# Editing a minibinder against a Chloroflexota nucleotidyltransferase domain

The target is a nucleotidyltransferase domain-containing protein from Chloroflexota, possibly just one domain of it: MKRETVEGLKQELTKRYIEALSSNLVALAFFGSWARGEEKEWSDVDVLLVAEELPDDPFERRWLVQEPVLGLSERSISVLARTVEEFSEDVSPLHLDLGLDAIVFHDPRGFLAQRLKRVRELIEEAGLVREREASGFAWRWKHAPPPGRWALTWEGFTG

The starting binder has 64 residues: MNEITKRMLKFAEKLGKEQTLKELKWFFRDQWYAKGGGGKKEYEEMLKEYKKVKKELKEELKKL

The site spans a target helix bearing Pro58, Phe59, Arg62, Trp63, Gln66 and Glu67, strands bearing Asp46, Ser78 and Leu80, and loops bearing Asp44, Asp57, Leu70 and Ser76. The binder meets it mainly with its first two helices.

All structures and binding outcomes here come from computation, not measurement. Each design edits the baseline, the best binder so far, which is initially the starting sequence.

## 1. M8L + R29Y

Problem: How does the binder fare with M8L in helix 1 and R29Y in helix 2?

Solution: The pair is computed to be strongly unfavorable, so the baseline stays. Binder Leu8 rests against target Phe59 as methionine did. Binder Arg29, however, formed a salt bridge with target Asp46 and a hydrogen bond to Ser78, while tyrosine finds no lasting partner. Losing that charge is the likelier cause.

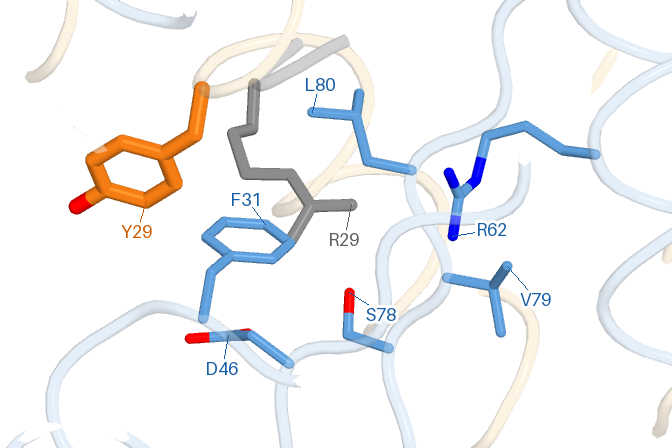
R29Y near target Asp46, Arg62 and Ser78, with the old side chain gray, the new one orange and target residues blue. Only one of the repeated predictions is pictured each time, with dashes for its possible hydrogen bonds; the text goes by what most predictions agree on, which may be fewer bonds.

## 2. K22V + E23L

Problem: What happens when K22V + E23L makes two helix 2 positions hydrophobic?

Solution: These edits are expected to hurt badly and are dropped. Valine loses binder Lys22's hydrogen bond to target Ser76. Leucine lies against target Arg62 and Gln66 but cannot reproduce binder Glu23's salt bridge to Arg62. Nonpolar contact seems a poor substitute on this polar patch.

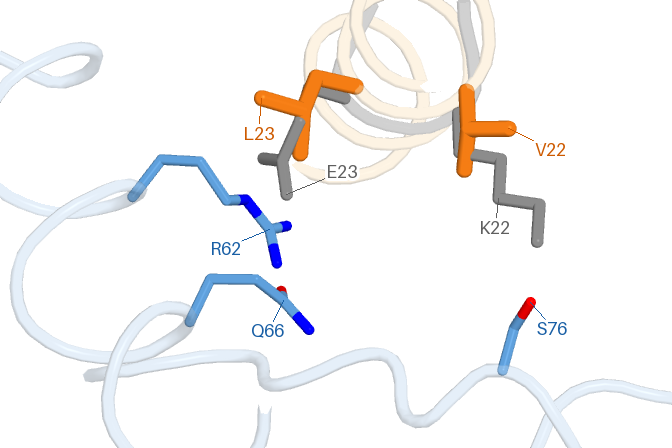
K22V + E23L with target Arg62, Gln66 and Ser76.

## 3. R7Q + E23R

Problem: What follows from R7Q in helix 1 with E23R in helix 2?

Solution: The combination is predicted to destabilize the complex severely and is discarded. The binder cannot be placed reliably, so its new contacts are unknown. The edits remove the binder's salt bridges from Arg7 to target Asp57 and from Glu23 to target Arg62, and the new arginine may repel Arg62.

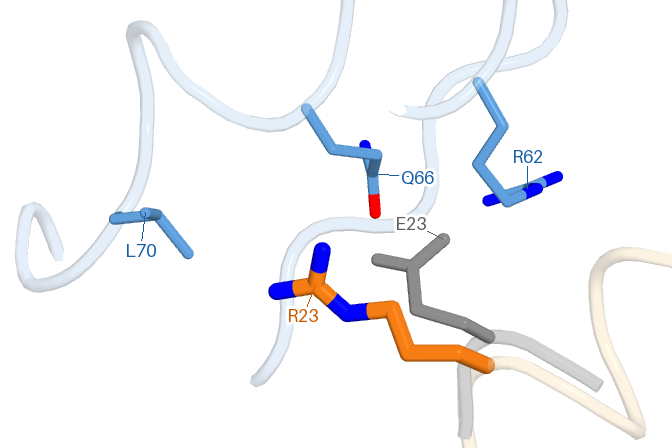
E23R with target Arg62, Gln66 and Leu70.

## 4. E23Q + R29K + D30S

Problem: How does helix 2 respond to E23Q + R29K + D30S?

Solution: The trio is computed to be about neutral, and the baseline stands. Binder Gln23 hydrogen-bonds to target Arg62 in place of a salt bridge. Binder Lys29 keeps the bridge to target Asp46 but loses Ser78, while binder Ser30 gives up aspartate's bridge to Arg62. New contacts, including a backbone hydrogen bond between binder Gly36 and target Leu94, may compensate.

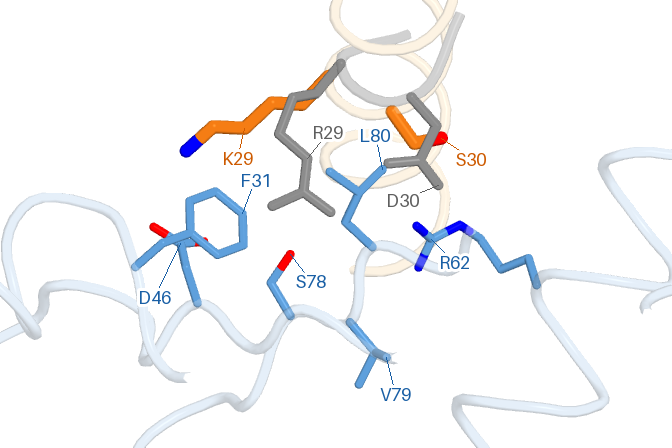
R29K + D30S with target Asp46, Arg62, Ser78 and Leu80.

## 5. K25N + W26Q

Problem: What is the effect of two amides in helix 2, K25N + W26Q?

Solution: The pair is expected to hurt and is set aside. Binder Trp26 hydrogen-bonded to target Asp44 and Ser78 while also nestling against Arg62, Gln66, Ser76 and Ile77. Glutamine reaches only Arg62 and Ser78. Asparagine loses binder Lys25's salt bridge to Asp44, so either edit could be responsible.

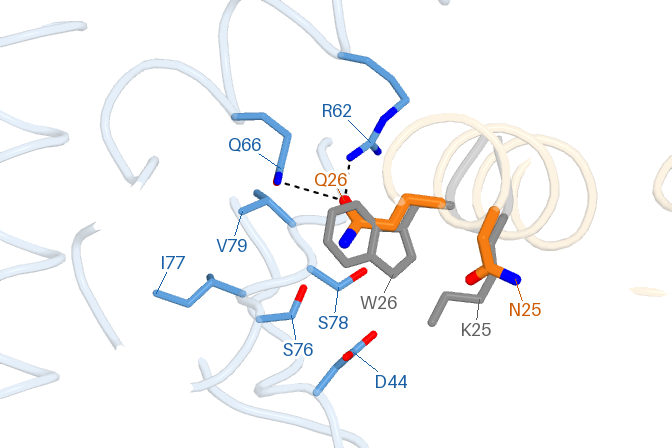
K25N + W26Q with target Asp44, Arg62, Gln66 and Ser78.

## 6. R7M + G36F

Problem: What comes of R7M in helix 1 with G36F in the loop after helix 2?

Solution: The design is computed to be highly unfavorable, leaving the baseline in place. Where glycine only grazed the target, binder Phe36 meets its Ser92, Pro93, Leu96, Trp150 and Leu152. But binder Met7 lacks the bridge to target Asp57, and binder Trp26 loses its contact with target Arg62 and its hydrogen bond to Ser78. The new patch may come at the central interface's expense.

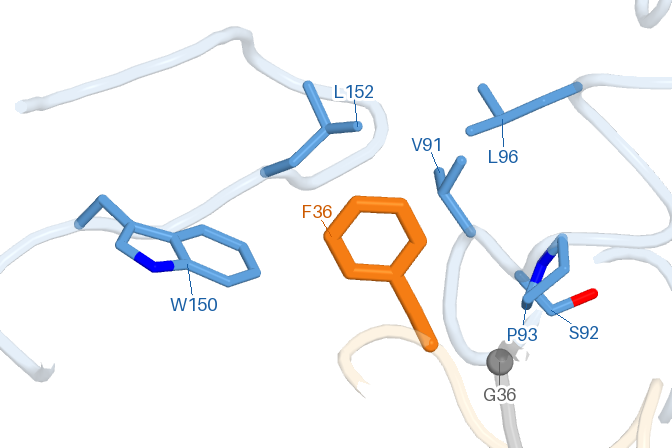
G36F with target Ser92, Pro93, Trp150 and Leu152, the old binder laid onto the new pose.

## 7. R7Q + L15R

Problem: How does R7Q fare alongside L15R, in the loop after helix 1?

Solution: Little difference is expected, and neither edit is kept. Binder Gln7 still touches target Phe59 but loses Asp57. Binder Arg15 retains leucine's contacts with target Trp63 and Leu70, adding a hydrogen bond to the Trp63 backbone and a salt bridge to Glu67. One bridge plausibly offsets the other, so Arg7 is not indispensable.

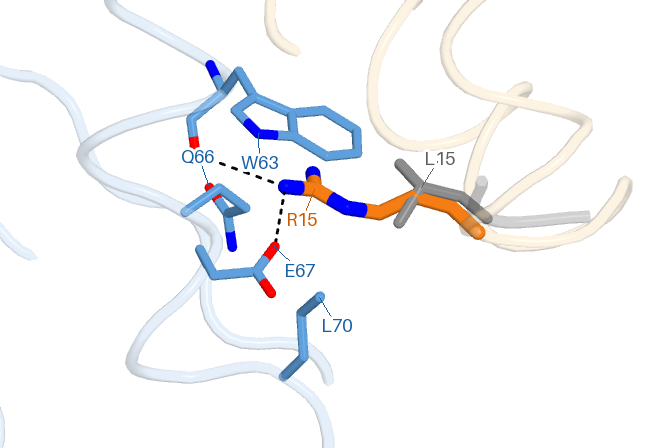
L15R with target Trp63, Glu67 and Leu70.

## 8. W26F + Y33M

Problem: What does W26F + Y33M do in helix 2?

Solution: It is predicted to destabilize the complex, so the baseline holds. Binder Phe26 preserves much of tryptophan's packing but has no ring NH, and the hydrogen bonds to target Asp44 and Ser78 disappear. Binder Met33 touches target Leu80 but misses Leu94, which tyrosine reached. Both losses could contribute.

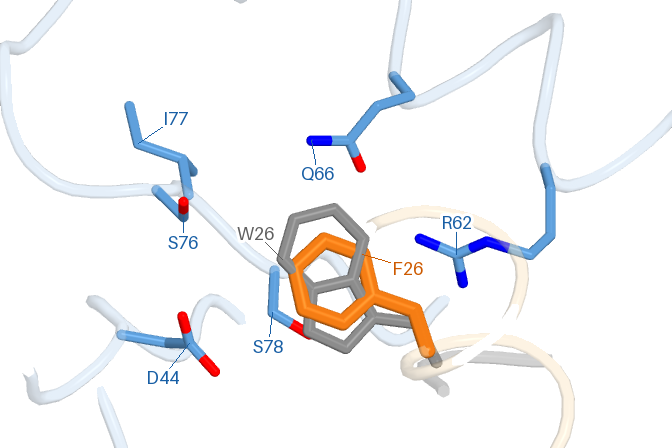
W26F with target Asp44, Arg62, Ile77 and Ser78.

## 9. T5V + F27H

Problem: What results from T5V in helix 1 and F27H in helix 2?

Solution: The pair is expected to help and becomes the baseline. Binder position 5 makes no lasting target contact either way. Binder His27 keeps phenylalanine's contacts with target Pro58 and Phe59 but leaves Arg62, which binder Phe11 and Glu23 now press against. This repacking may explain the gain, though neither edit is tested alone.

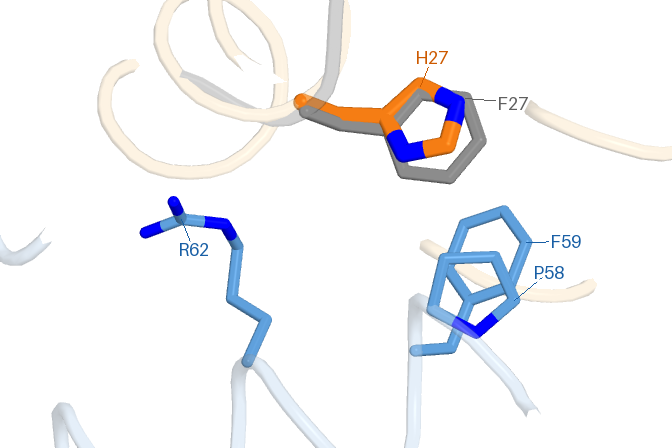
F27H with target Pro58, Phe59 and Arg62.

## 10. H27Y + G38S

Problem: How does H27Y in helix 2 fare with the loop edit G38S?

Solution: This design is computed to be favorable, and both edits carry forward. Binder Tyr27 lies against target Pro58 and Phe59 as histidine did, and binder Ser38 just brushes target Pro93. The recently gained packing around target Arg62 disappears, so the contacts offer no clear explanation.

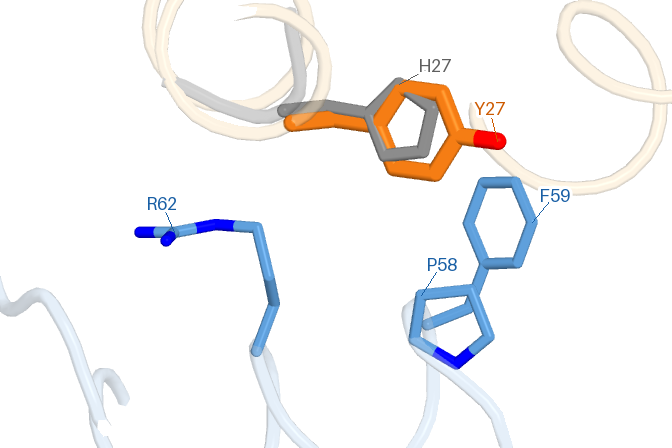
H27Y with target Pro58, Phe59 and Arg62.

## 11. W26S + Y27V

Problem: What happens when W26S + Y27V shrinks neighboring helix 2 side chains?

Solution: A large destabilization of the complex is predicted, and the edits are dropped. Binder Ser26 still hydrogen-bonds to target Ser78 and touches Arg62, but loses the rest of tryptophan's footprint. Binder Val27 keeps target Phe59 and loses Pro58. Small side chains probably leave this central surface underfilled.

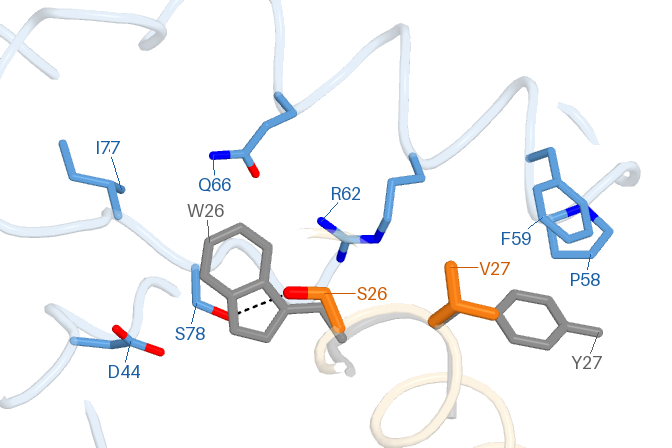
W26S + Y27V with target Pro58, Phe59, Arg62 and Ser78.

## 12. E3I + R29K

Problem: What is the effect of E3I in helix 1 with R29K in helix 2?

Solution: The edits are expected to hurt, so the baseline remains. Binder position 3 stays off the target. Binder Lys29 bridges to target Asp46 but loses arginine's hydrogen bonds to Ser78 and the Val79 backbone, and binder Asp30 switches from target Arg62 to Arg82. Arginine's branched tip may suit this strand better, although lysine was tolerated with different companions in design 4.

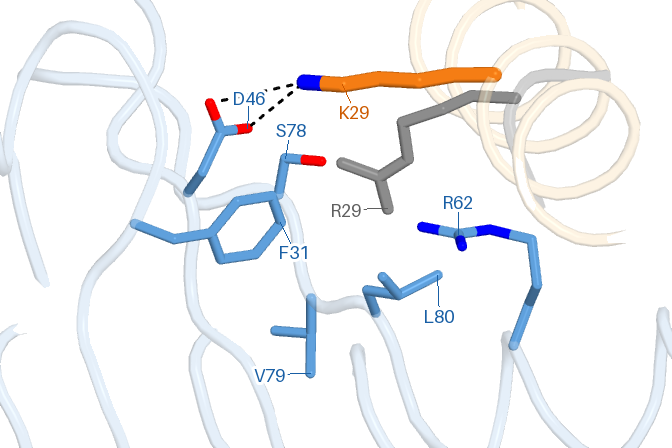
R29K with target Asp46, Ser78 and Val79.

## 13. W26T + R29S

Problem: How does helix 2 take the small hydroxyl side chains of W26T + R29S?

Solution: They are computed to be very unfavorable and are not kept. Binder Thr26 retains only target Arg62 and Ser78, and binder Ser29 has no steady partner. The bridge from binder Lys25 to target Asp44 also goes. These short side chains apparently cannot reach the target's aspartates.

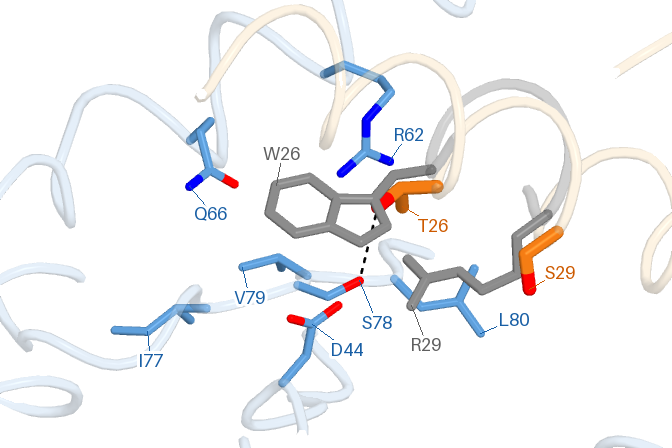
W26T + R29S with target Asp44, Arg62 and Ser78.

## 14. K14R + G16S

Problem: What follows from K14R + G16S, around the end of helix 1?

Solution: The pair is predicted to stabilize the complex and becomes the baseline. Binder Arg14 leans on target Trp63 as lysine did and adds a salt bridge to Glu67, while binder Phe11 regains target Arg62. Position 16 stays clear of the target, making arginine the likelier contributor.

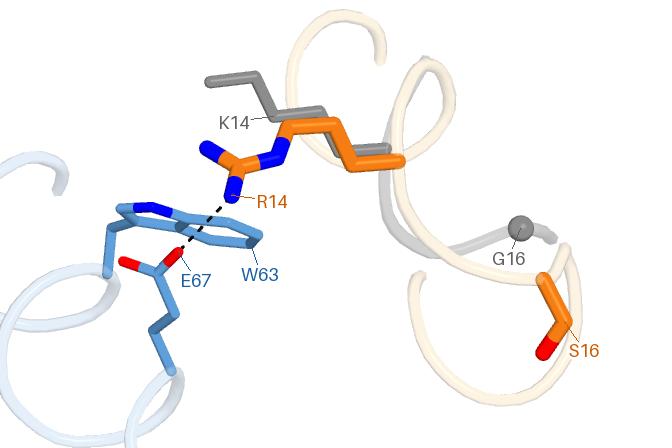
K14R + G16S with target Trp63 and Glu67.

## 15. L15D + T20V + K40E

Problem: What comes of L15D in the first loop, T20V in helix 2 and K40E in helix 3?

Solution: Together they are expected to help, and all carry forward. Binder Asp15 gives up most of leucine's packing, but binder Arg14 now reaches target Leu70 and hydrogen-bonds to the Trp63 backbone, releasing Glu67. Binder Val20 has no steady target contact, and binder Glu40 sits near the like-charged target Glu133. Arg14's repositioning might help, but the contacts do not clearly account for the gain.

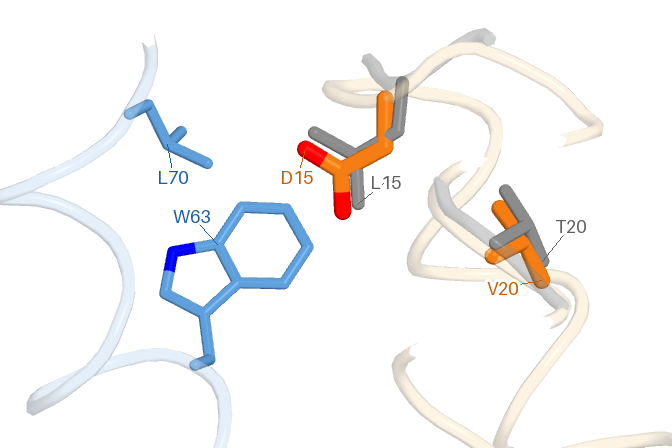
L15D + T20V with target Trp63 and Leu70.

## 16. K10F + R14L

Problem: How does helix 1 respond to the hydrophobic pair K10F + R14L?

Solution: The pair is computed to be strongly unfavorable and is discarded. No trustworthy binding geometry emerges. Binder Lys10 only skimmed target Trp63, whereas Arg14 hydrogen-bonded to its backbone, which a leucine side chain cannot do. That loss is a plausible but unproven cause.

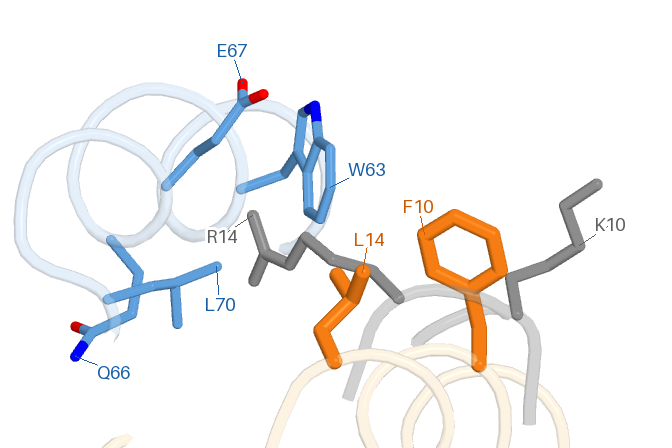
K10F + R14L with target Trp63, Glu67 and Leu70.

## 17. R14K + Y27F

Problem: What happens when R14K + Y27F restores the starting residues at two helical positions?

Solution: The reversal is expected to hurt greatly, and the baseline stays. Binder Phe27 keeps target Pro58 and Phe59, but binder Lys14 holds neither Trp63 nor Leu70. With binder Leu15 already replaced, that patch may now depend on Arg14, although the loss of tyrosine's hydroxyl could also matter.

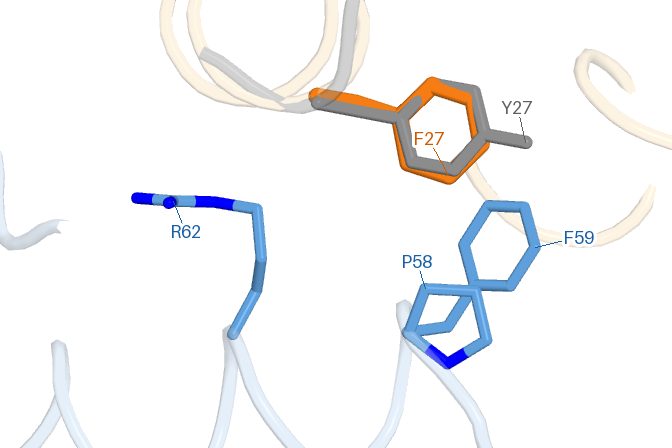
Y27F with target Pro58, Phe59 and Arg62.

## 18. R7E + E23A + Y27W

Problem: What results from R7E in helix 1 with E23A + Y27W in helix 2?

Solution: The trio is predicted to destabilize the complex severely and is dropped. The binder's placement is too uncertain to read contacts. Binder Glu7 could repel target Asp57, Ala23 cannot bridge to target Arg62, and Trp27 might crowd target Pro58 and Phe59.

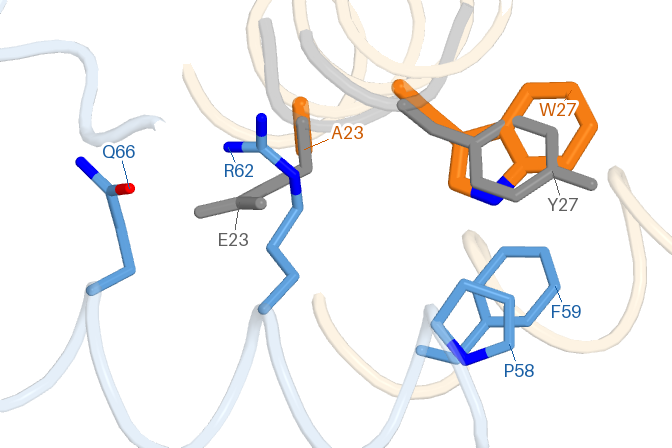
E23A + Y27W with target Pro58, Phe59, Arg62 and Gln66.

## What the target wants

The best binder is design 15, computed to be far more favorable than the start, with a confidently modelled interface. It carries T5V + K14R + L15D + G16S + T20V + F27Y + G38S + K40E: MNEIVKRMLKFAERDSKEQVLKELKWYFRDQWYAKGGSGEKEYEEMLKEYKKVKKELKEELKKL

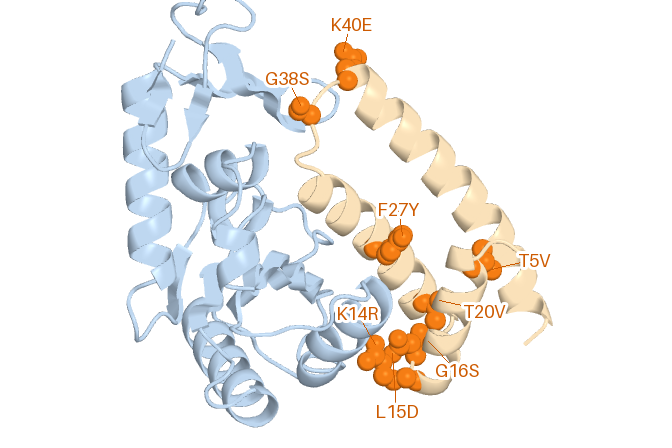
The final complex, with the target pale blue, the binder pale orange and side chains that differ from the start as orange spheres.

Because edits always came in groups, preferences at single positions are inferences. The predictions favor tryptophan at binder position 26, combining broad packing with hydrogen bonds to target Asp44 and Ser78. They favor a ring at 27, with tyrosine in the best design, over target Pro58 and Phe59. Binder Ile4, Met8 and Phe11 add hydrophobic cover on Phe59, and binder Tyr33 covers target Leu80 and Leu94.

Around this core, the predictions favor complementary polar groups: binder Arg7, Lys25 and Arg29 facing target Asp57, Asp44 and Asp46, binder Lys22 at target Ser76, and binder Glu23 and Asp30 facing target Arg62. Binder Arg14 suits target Trp63 and Leu70, especially once Leu15 is gone.

Some polar substitutions are tolerated when other contacts appear. The predictions disfavor shrinking Trp26, removing the positive charge at 29, making 14, 22 or 23 hydrophobic, and reversing the charge at 7 or 23.